Designing an antibody Fv against an iron-sulfur cluster assembly protein

The target is an iron-sulfur cluster assembly protein from Desmospora, and the sequence we worked with may be only one domain of it. The binder is an antibody Fv, a VH paired with a VL. Both chains are numbered sequentially from their first residue, so these are not standard antibody numbers.

Target sequence: MEVIIEPNTHQRLMECRPTTDAALRLAALHEGCGCGATLLYEMNWDLPQPDDLRQEVGSITVVVDRESALYFDSTLQVEHLPDANGFSLKSANQIYLSNTAL

Starting design: VH: EVQLLESGGGLVQPGGSLRLSCAASGFTFSNVLMSWVRQAPGKGLELVSDIWIFGSNPATYYSDSVKDRFTISRDDSKNTLYLQMNSLRAEDTAVYYCTVQGKADRQYWGQGTLVTVSS VL: DIQLTQSPSSLSASVGDRVTITCRASQSLEFKGGYSLHWYQQKPGKAPKLLIYRASSLQSGVPSRFSGSGSGTDFTLTISSLQPEDFATYYCQHFSNTSFTFGGGTKVEIK

In silico complex, binder last:
Amino acid sequence: MEVIIEPNTHQRLMECRPTTDAALRLAALHEGCGCGATLLYEMNWDLPQPDDLRQEVGSITVVVDRESALYFDSTLQVEHLPDANGFSLKSANQIYLSNTAL
Amino acid sequence: EVQLLESGGGLVQPGGSLRLSCAASGFTFSNVLMSWVRQAPGKGLELVSDIWIFGSNPATYYSDSVKDRFTISRDDSKNTLYLQMNSLRAEDTAVYYCTVQGKADRQYWGQGTLVTVSS
Amino acid sequence: DIQLTQSPSSLSASVGDRVTITCRASQSLEFKGGYSLHWYQQKPGKAPKLLIYRASSLQSGVPSRFSGSGSGTDFTLTISSLQPEDFATYYCQHFSNTSFTFGGGTKVEIK
Repeated sequence: MEVIIEPNTHQRLMECRPTTDAALRLAALHEGCGCGATLLYEMNWDLPQPDDLRQEVGSITVVVDRESALYFDSTLQVEHLPDANGFSLKSANQIYLSNTAL
Repeated sequence: EVQLLESGGGLVQPGGSLRLSCAASGFTFSNVLMSWVRQAPGKGLELVSDIWIFGSNPATYYSDSVKDRFTISRDDSKNTLYLQMNSLRAEDTAVYYCTVQGKADRQYWGQGTLVTVSS
Repeated sequence: DIQLTQSPSSLSASVGDRVTITCRASQSLEFKGGYSLHWYQQKPGKAPKLLIYRASSLQSGVPSRFSGSGSGTDFTLTISSLQPEDFATYYCQHFSNTSFTFGGGTKVEIK
């Protein structure tokens, strides 16, 4: 899995990062009663864990747990949305998050 | 159609080495967990090793029983998974399965290759 | 590491019987709102086949007589009406950030 962050988005992420130790966590969460669980996606700042899959994108560390990784496509793009003051997470095939605050 | 074909099994003496290969076809190697799982005769299933590619770096796992003796690798340009097995012991005797786990809990298994470690 | 304990280790049943197999984890398998507990069927000389994923979801092409339930540490595979082709060994399996492990298996023999 490869995460793409364009220079403008990268700069904005650096401005939003709460600490120098914080990583950008991508997660897939299972929500439901067990009769048809829905996947919810998350992108948040978090501390890296020892078992995380880890990738450096410029000065941003991206982390994902091994189970969540199965639910993302091979190439992901994080984009800053200036008008919404938020970020999107998507692939060529799917929008995981149309707008989320960091 | 997804296909996994293991090769490289055979009879080997204790202390010997073998290299297993798993040729994969019918899917892209992006965001898949590839694993070697073994089954000793009359026994259950045991994870041997698994591997991810995340960015440019492989993330690998080894069971304690094979750590420092076995090395997993993958060549995504050839869609091939490898297991280098060194310092083989009688307890390594098993059928070795190649497995791929992808998005939405899609799982694929090869038919296995037999490794027999016997003096 | 998470350990999975299956019971019984073997059983014999007649065609048409309801069969229940249990899998107990050494700690809760809840992670990010779900359970990564899977059930496999293995027939002699064959690779394992996925039946149930994420505790209760039926894999495509698997007969509806197979079902999974459970939460936390306790999980169950049920065969509502045993058929002759269901003679096999059944494994539970957990995959998570920290673990990829199998239960010891349950051999189902048909009388």

Every structure and every outcome you will hear about was computed, and nothing was measured in a laboratory.

In the model, the starting design sat across a short helix of the target, E67 to Y71, and the strands and loops around it. On the VH side, CDR-H2 did much of the work. I53 and G55 paired backbone to backbone with target M1, F54 packed over M1, L53, R54, Q55 and V64, W52 lay on L53, A69 and L70, and D50 formed a salt bridge with R66. In CDR-H3, K103 formed a salt bridge with D73. On the VL side, K32 in CDR-L1 packed on A27, L29 and D65, while F95 and N97 in CDR-L3 covered the R66 region. So the surface was mixed: greasy patches, with charges set between them.

The first variant carried VH I53L + G55E + D105E and VL N97Y. Against the target, it was predicted to perform worse than the best design so far, which at this point was the starting design, so that design was kept. I53 and G55 had both paired with the backbone of M1, and the side chain of N97 had bonded to the backbone of R66 while packing on D51 and D65. D105, in CDR-H3, had no steady contact. The model gave no trustworthy placement for the new side chains. One possible reason is that tyrosine was too large for the place asparagine had filled, but four substitutions came together and none can be singled out.

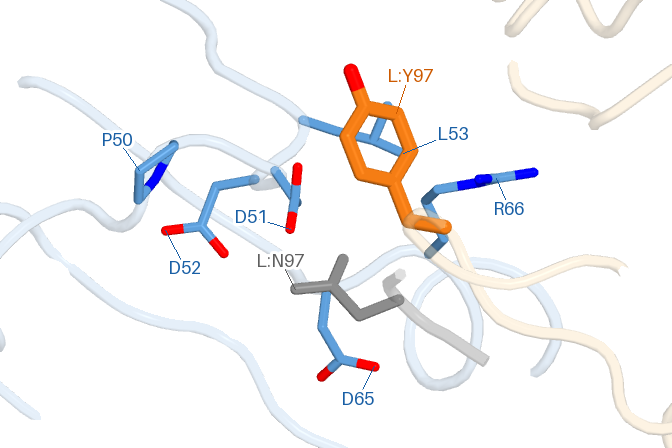
VL N97Y laid onto the earlier design's pose, with the old side chain in gray, the new one in orange and target residues P50, D51, D52, L53, D65 and R66 in blue. These views use one predicted model apiece and draw its polar contacts as dashes; only those that persist from model to model count as bonds in the text.

Next came a single substitution in CDR-H2, VH I53F. Now, when it comes to I53F, predicted binding to the target got worse, and the starting design stayed in place. I53 had met the target through its backbone, at M1, and its side chain had no listed contact. Phenylalanine is bulkier, and that bulk may have disturbed the backbone pairing. This is only an inference, since the variant's own pose was not reliable.

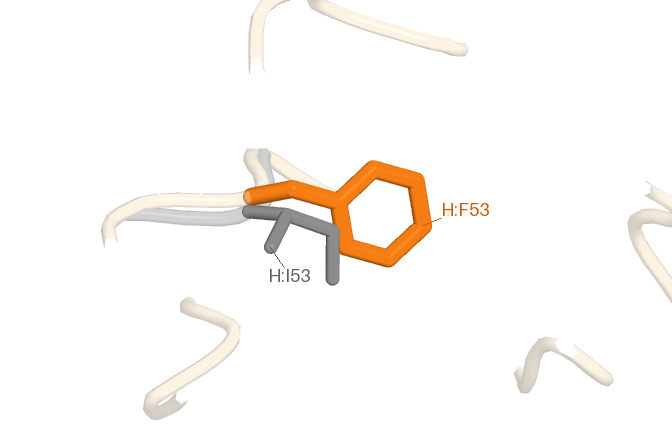
VH I53F, with no target residue close enough to be drawn.

The third variant combined VH N31L + F54D + G55N with VL K32G. Probably, this set left the binder holding the target less tightly, by the model's estimate, and it was not carried forward. N31, in CDR-H1, had bonded through its side chain to the backbone of F72. F54 had packed among M1, L53 and V64, and K32 had reached A27, L29 and D65. Aspartate at position 54 would put a negative charge into a largely greasy patch, which is a plausible cost. Still, the new contacts could not be read, and the blame is shared.

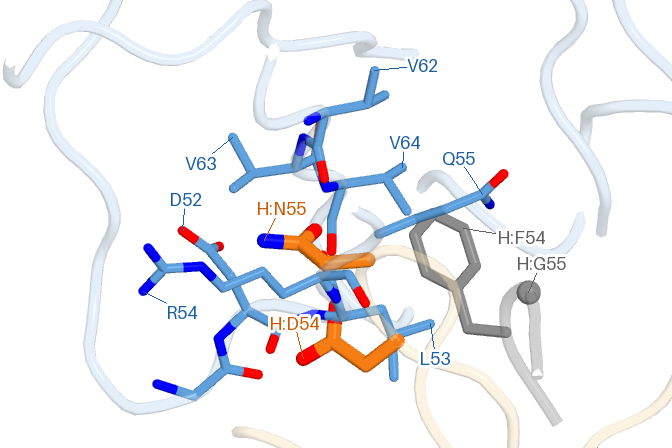
VH F54D and G55N laid onto the earlier design's pose, with target residues D51, D52, L53, R54, Q55, V62, V63 and V64.

Then G55, at the tip of CDR-H2, was changed alone: VH G55I. Against the target, the G55I variant was predicted to perform worse than the best design so far, so glycine stayed. Glycine has no side chain, and here it paired with the backbone of M1. Isoleucine adds a branched side chain at that close approach, and crowding is the likely problem, although no dependable pose was available to show it.

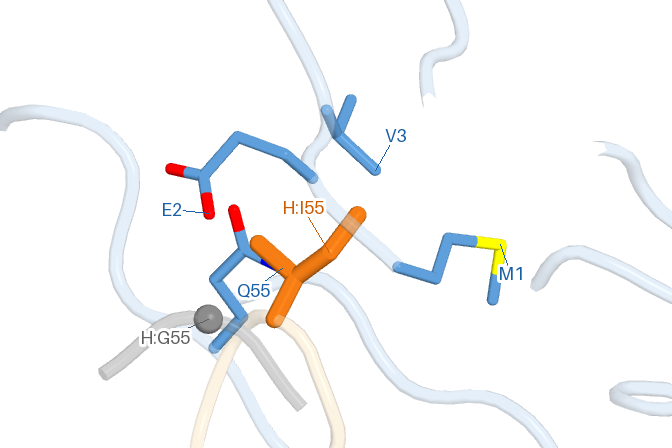
VH G55I laid onto the earlier design's pose, with target residues M1, E2, V3 and Q55.

The fifth variant took VH D50W + G55Q + A104Y together with VL K32Y. Now, when it comes to this combination, binding was predicted to get worse, and the starting design was kept once more. D50 had held a salt bridge with R66, and A104, in CDR-H3, had only grazed Y71. Tryptophan at position 50 removes the negative charge facing R66, which may have hurt. The model could not place the new side chains with any certainty, so the four effects cannot be separated.

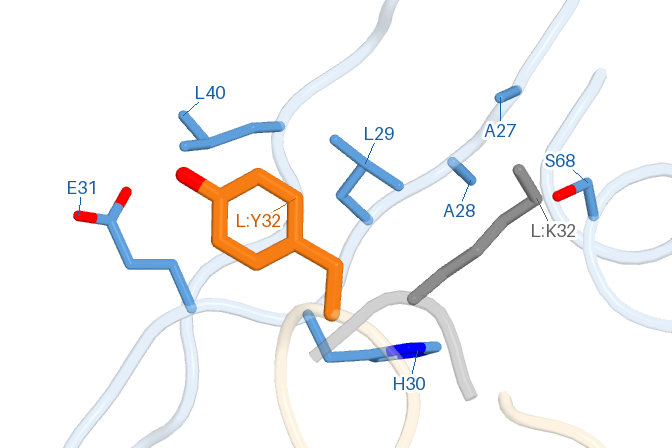
VL K32Y laid onto the earlier design's pose, with target residues A27, A28, L29, H30, E31, L40 and S68.

VL S99T followed, a small change in CDR-L3. Probably, S99T left the binder gripping the target less tightly, according to the prediction, and it was dropped. S99 had no steady contact with the target, so the contacts do not explain this result. Threonine is slightly larger, and it may have shifted the loop, but that is a guess.

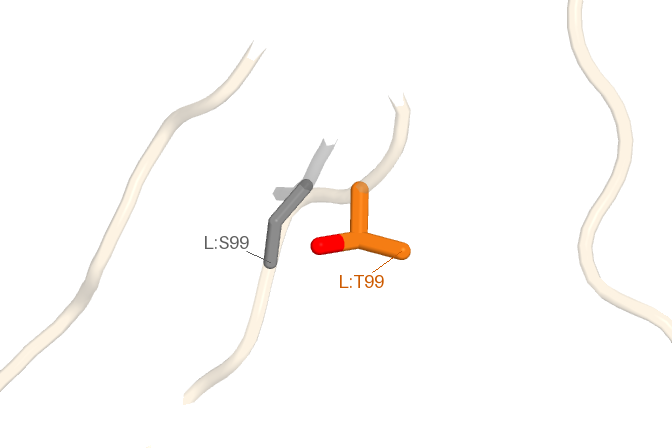
VL S99T, with no target residue close enough to be drawn.

The seventh variant was VH W52M, in CDR-H2. Against the target, the W52M variant was predicted to perform far better than the best design so far, and it became the new best. Tryptophan had packed on L53, A69 and L70. Methionine kept all three and added R66. Nearby, VH F54 now also reached V3 and V62, and VL S96 bonded through its backbone to R66. My inference is that a slimmer, flexible, still greasy side chain let the neighboring residues settle closer.

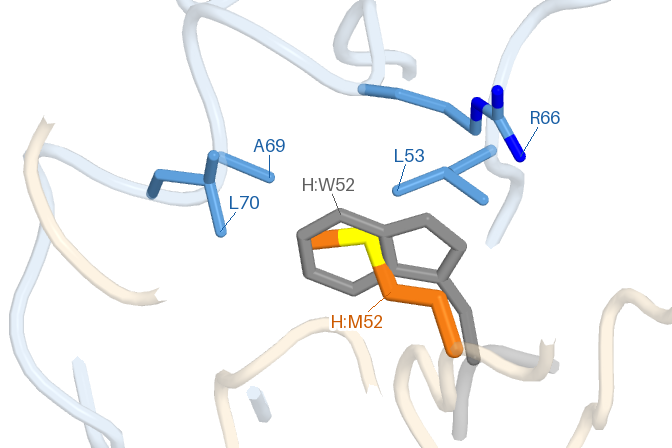
VH W52M, with target residues L53, R66, A69 and L70.

Building on that design, the next variant changed CDR-L2 with VL S57A. Now, when it comes to S57A, predicted binding stayed about where it was, and the W52M design remained the reference. S57 had only brushed target G34 and C35, and alanine still brushed G34. A hydrogen bond from VL S36 to E67 appeared, without a visible gain. With so little contact at position 57, losing a hydroxyl there probably matters little.

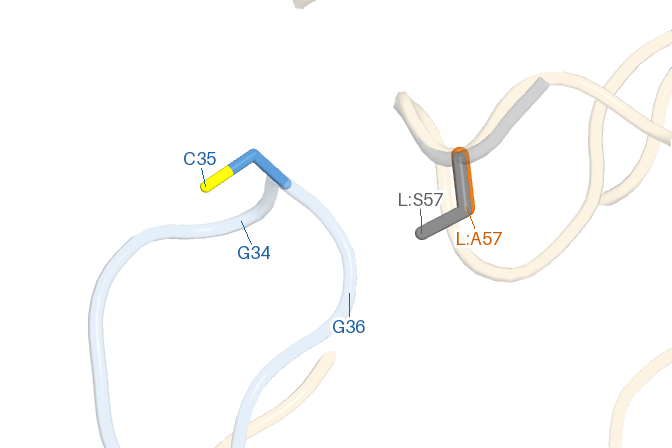
VL S57A, with target residues G34, C35 and G36.

The ninth variant combined VH D50H with VL S57G + F95Q + S96T. Probably, these four left the binder holding the target far less tightly, in the model's judgment, and none was kept. D50 had its salt bridge with R66, and F95 packed on R66, E67 and L70. Glutamine is polar and has no ring, so it is a poor stand-in for phenylalanine against L70. That may be part of the story, but the pose was unreliable and the substitutions were not tested apart here.

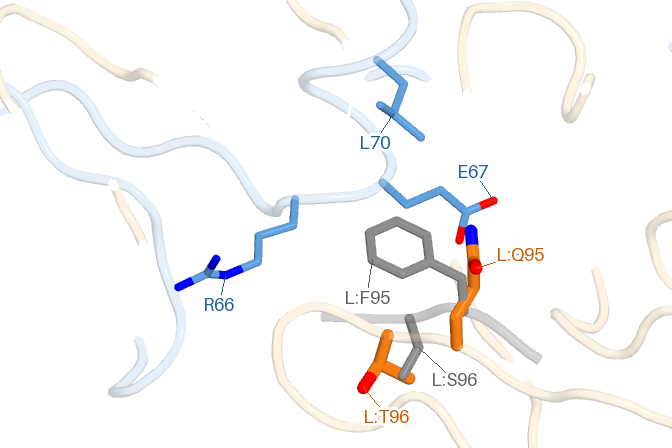
VL F95Q and S96T, with target residues R66, E67 and L70.

Next were VH S30V + D50E and VL F95L + S99T. Against the target, this variant was predicted to perform far worse than the best design so far, which stayed unchanged. D50E keeps the negative charge but lengthens the side chain, and F95L keeps a greasy side chain but loses the ring. S30 and S99 had made only marginal contact, with S74 and R66. A longer acid may not fit where aspartate met R66, but without a clear pose this variant alone cannot say which change mattered.

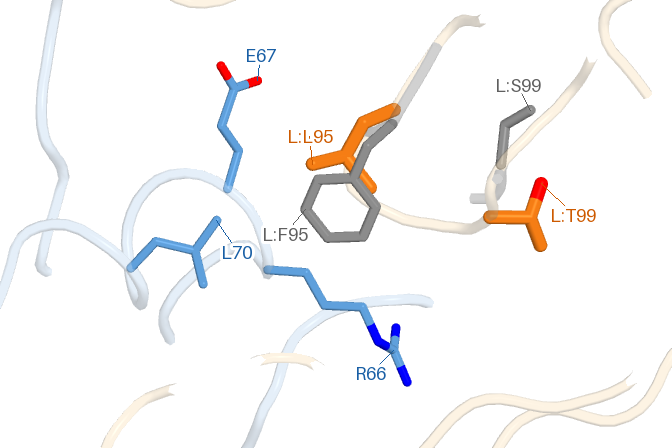
VL F95L and S99T, with target residues R66, E67 and L70.

One of those substitutions was then tested by itself: VL F95L. Now, when it comes to F95L, predicted binding got far worse, so phenylalanine stayed. This time the contacts were readable. Phenylalanine had packed on R66, E67 and L70, while leucine only skimmed R66 and E67. The bonds from S96 and N97 to R66 were lost as well, and VH F54 let go of V3. It seems the broad aromatic ring filled a space that leucine could not.

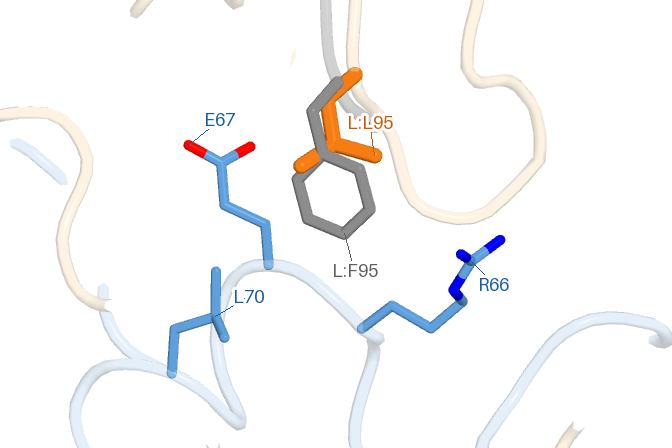
VL F95L, with target residues R66, E67 and L70.

In CDR-L1, the twelfth variant was VL K32R. Probably, K32R left the binder holding the target more tightly, by prediction, and arginine was carried forward. The packing on A27 and L29 and the backbone pairing with H30 all survived, and a salt bridge with D65 was added. Arginine also came close to target R25, a like charge and a possible cost. The likely reason for the gain is that its larger charged group could engage D65 while the rest of the side chain held its place.

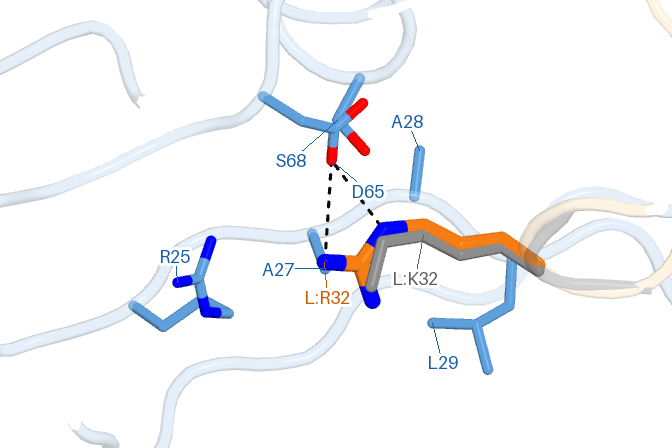
VL K32R, with target residues R25, A27, A28, L29, D65 and S68.

Back in CDR-H2, the next substitution was VH F54Y. Against the target, the F54Y variant was predicted to perform far worse than the best design so far, and it was set aside. Phenylalanine had packed on M1, V3, L53, R54, Q55, V62 and V64. Tyrosine lost V3 and V62, and on the other chain VL R54 lost a salt bridge with E67. The two side chains differ by one hydroxyl, so a polar group in a greasy pocket is a reasonable suspect.

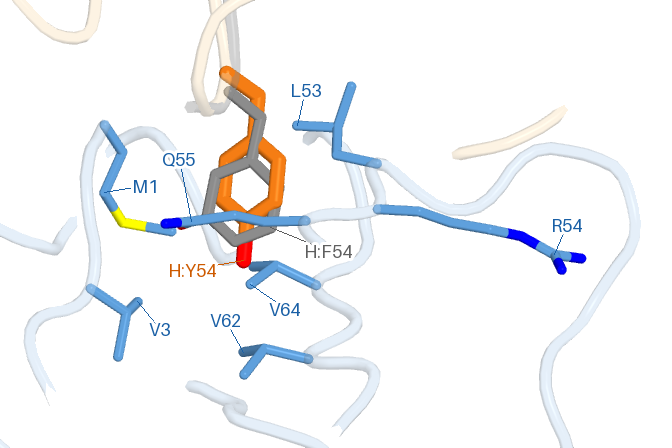
VH F54Y, with target residues M1, V3, L53, R54, Q55, V62 and V64.

The fourteenth variant brought together VH F54R + G102S and VL S56G + F100M. Now, when it comes to this set, binding was predicted to get far worse, and the K32R design remained the best so far. G102, S56 and F100 had each made only slight contact, with L70, G34 and R66 respectively. F54 was the residue with broad packing, and arginine would bring a positive charge into that greasy patch. That is the plainest suspect, though the pose was uncertain and the four were never separated.

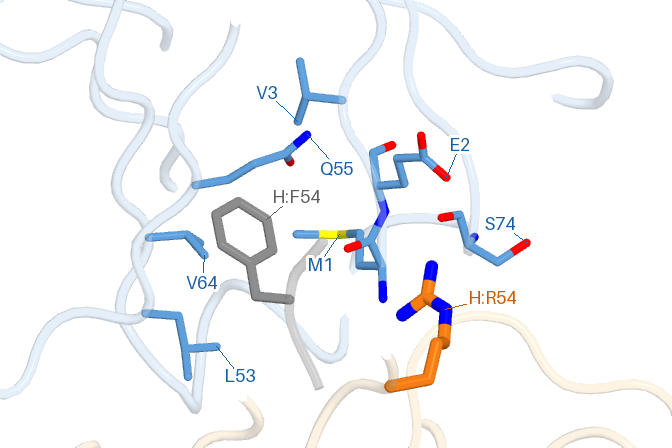
VH F54R laid onto the earlier design's pose, with target residues M1, E2, V3, L53, Q55, V64 and S74.

VH N57T came next, also in CDR-H2. Probably, N57T left the binder holding the target about as tightly as before, in the model, so the best design so far did not change. The side chain of N57 had bonded to the backbone of target R54, and threonine made no steady contact. In CDR-H3, K103 took up packing on L70 as Q101 gave it up. The inference is that this one hydrogen bond, at the rim of a larger contact, carried little weight.

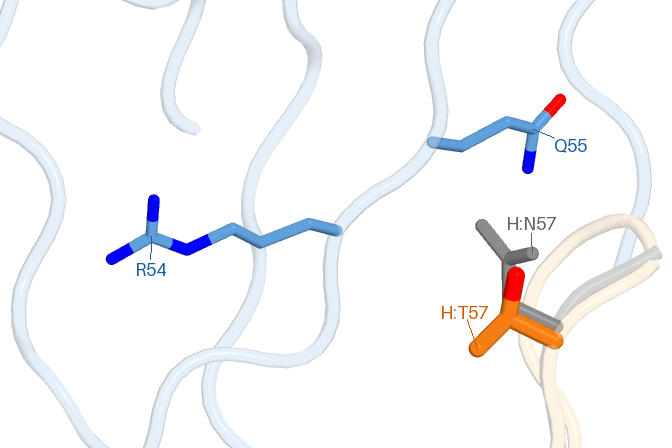
VH N57T, with target residues R54 and Q55.

The sixteenth variant joined VH F54L + G102A + A104W with VL F31H. Against the target, this variant was predicted to perform better than the best design so far, and all four substitutions were carried forward. Leucine at position 54 kept M1, L53, R54, Q55 and V64 but lost V3 and V62, the same two that tyrosine had lost, so those contacts alone cannot decide the matter. W104 packed on E67, L70 and Y71 and paired with the backbone of L70, where alanine had barely reached Y71. H31 kept its packing on D65 and added a hydrogen bond to it. VH V32 now touched M1, A69 and L70, while M52 lost L70. The large new surface of tryptophan is an attractive explanation, but the four arrived together and the credit cannot be divided.

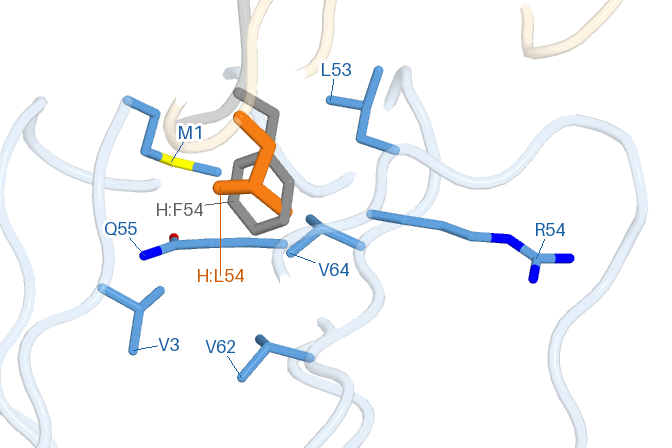
VH F54L, with target residues M1, V3, L53, R54, Q55, V62 and V64.

From there, the next variant carried VH A102S and VL R32S + G33D + T98V. Now, when it comes to these four, binding was predicted to get far worse, and the previous design was kept. R32 had its salt bridge with D65 and its packing on A27 and L29, and T98, in CDR-L3, packed on D51. Serine is short and uncharged, so it could replace neither role of arginine. That may have weighed heavily, but the model offered no firm pose, and the other three remain possible contributors.

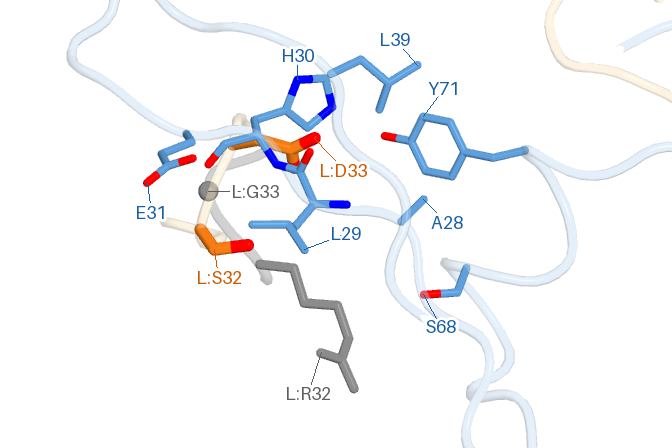
VL R32S and G33D laid onto the earlier design's pose, with target residues A28, L29, H30, E31, L39, S68 and Y71.

The last variant combined VH L54F + G55H with VL G34S + F95R. Probably, this combination left the binder holding the target far less tightly, as computed, and it was not adopted. F54 kept the same five contacts as leucine, and H55 kept its pairing with M1 and even added E2 and Q55. M52 regained A69 and L70, but V32 lost M1, A69 and L70. At position 95, arginine gave up the packing on R66 and L70 and barely met E67. A positive charge brought near R66 is a likely liability, though the result belongs to all four changes.

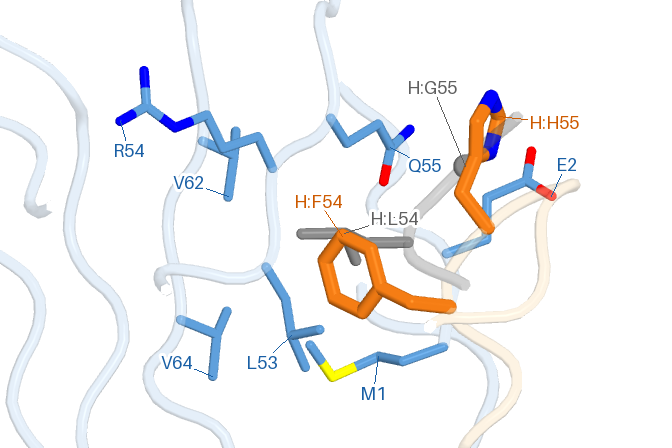
VH L54F and G55H, with target residues M1, E2, L53, R54, Q55, V62 and V64.

The overall best was therefore the sixteenth variant, which differs from the start by VH W52M + F54L + G102A + A104W and VL F31H + K32R. It was predicted to bind far better than the starting design.

Final design: VH: EVQLLESGGGLVQPGGSLRLSCAASGFTFSNVLMSWVRQAPGKGLELVSDIMILGSNPATYYSDSVKDRFTISRDDSKNTLYLQMNSLRAEDTAVYYCTVQAKWDRQYWGQGTLVTVSS VL: DIQLTQSPSSLSASVGDRVTITCRASQSLEHRGGYSLHWYQQKPGKAPKLLIYRASSLQSGVPSRFSGSGSGTDFTLTISSLQPEDFATYYCQHFSNTSFTFGGGTKVEIK

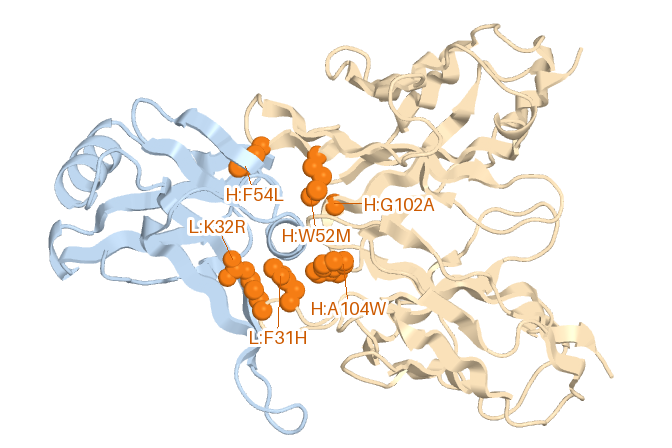
The whole final complex, with the target in pale blue, the binder in pale orange and the side chains that differ from the start as orange spheres.

So what does this target want from a binder, as far as the predictions go? In CDR-H2, they favor a slim, flexible, greasy residue at VH 52, where methionine alone brought a large gain over tryptophan. VH 54 wants a purely greasy side chain: tyrosine alone was costly, aspartate and arginine appeared only in losing combinations, and leucine is in the best design, though its own share is unproven. Keep I53 and G55, which pair with the backbone of M1. Phenylalanine at 53 and isoleucine at 55 each did worse alone. Keep D50 opposite R66 too, more tentatively, because its replacements were only tried in groups.

On VL, position 95 is the clearest demand. It wants phenylalanine against R66 and L70, since even leucine alone was far worse. Position 32 wants a long, positively charged side chain that can reach D65 while packing on A27 and L29, and arginine did better than lysine. In CDR-H3, tryptophan at VH 104 looks promising over L70 and Y71, as does histidine at VL 31 beside D65, but both came in with other changes. VH 57 and VL 57 appear tolerant of the single changes tried. Finally, be careful with residues that seem idle: S99T touched nothing steadily and was still predicted to weaken binding. What the predictions favor, then, is greasy packing around M1 and L70, charges matched to R66 and D65, and no bulk where the backbones meet.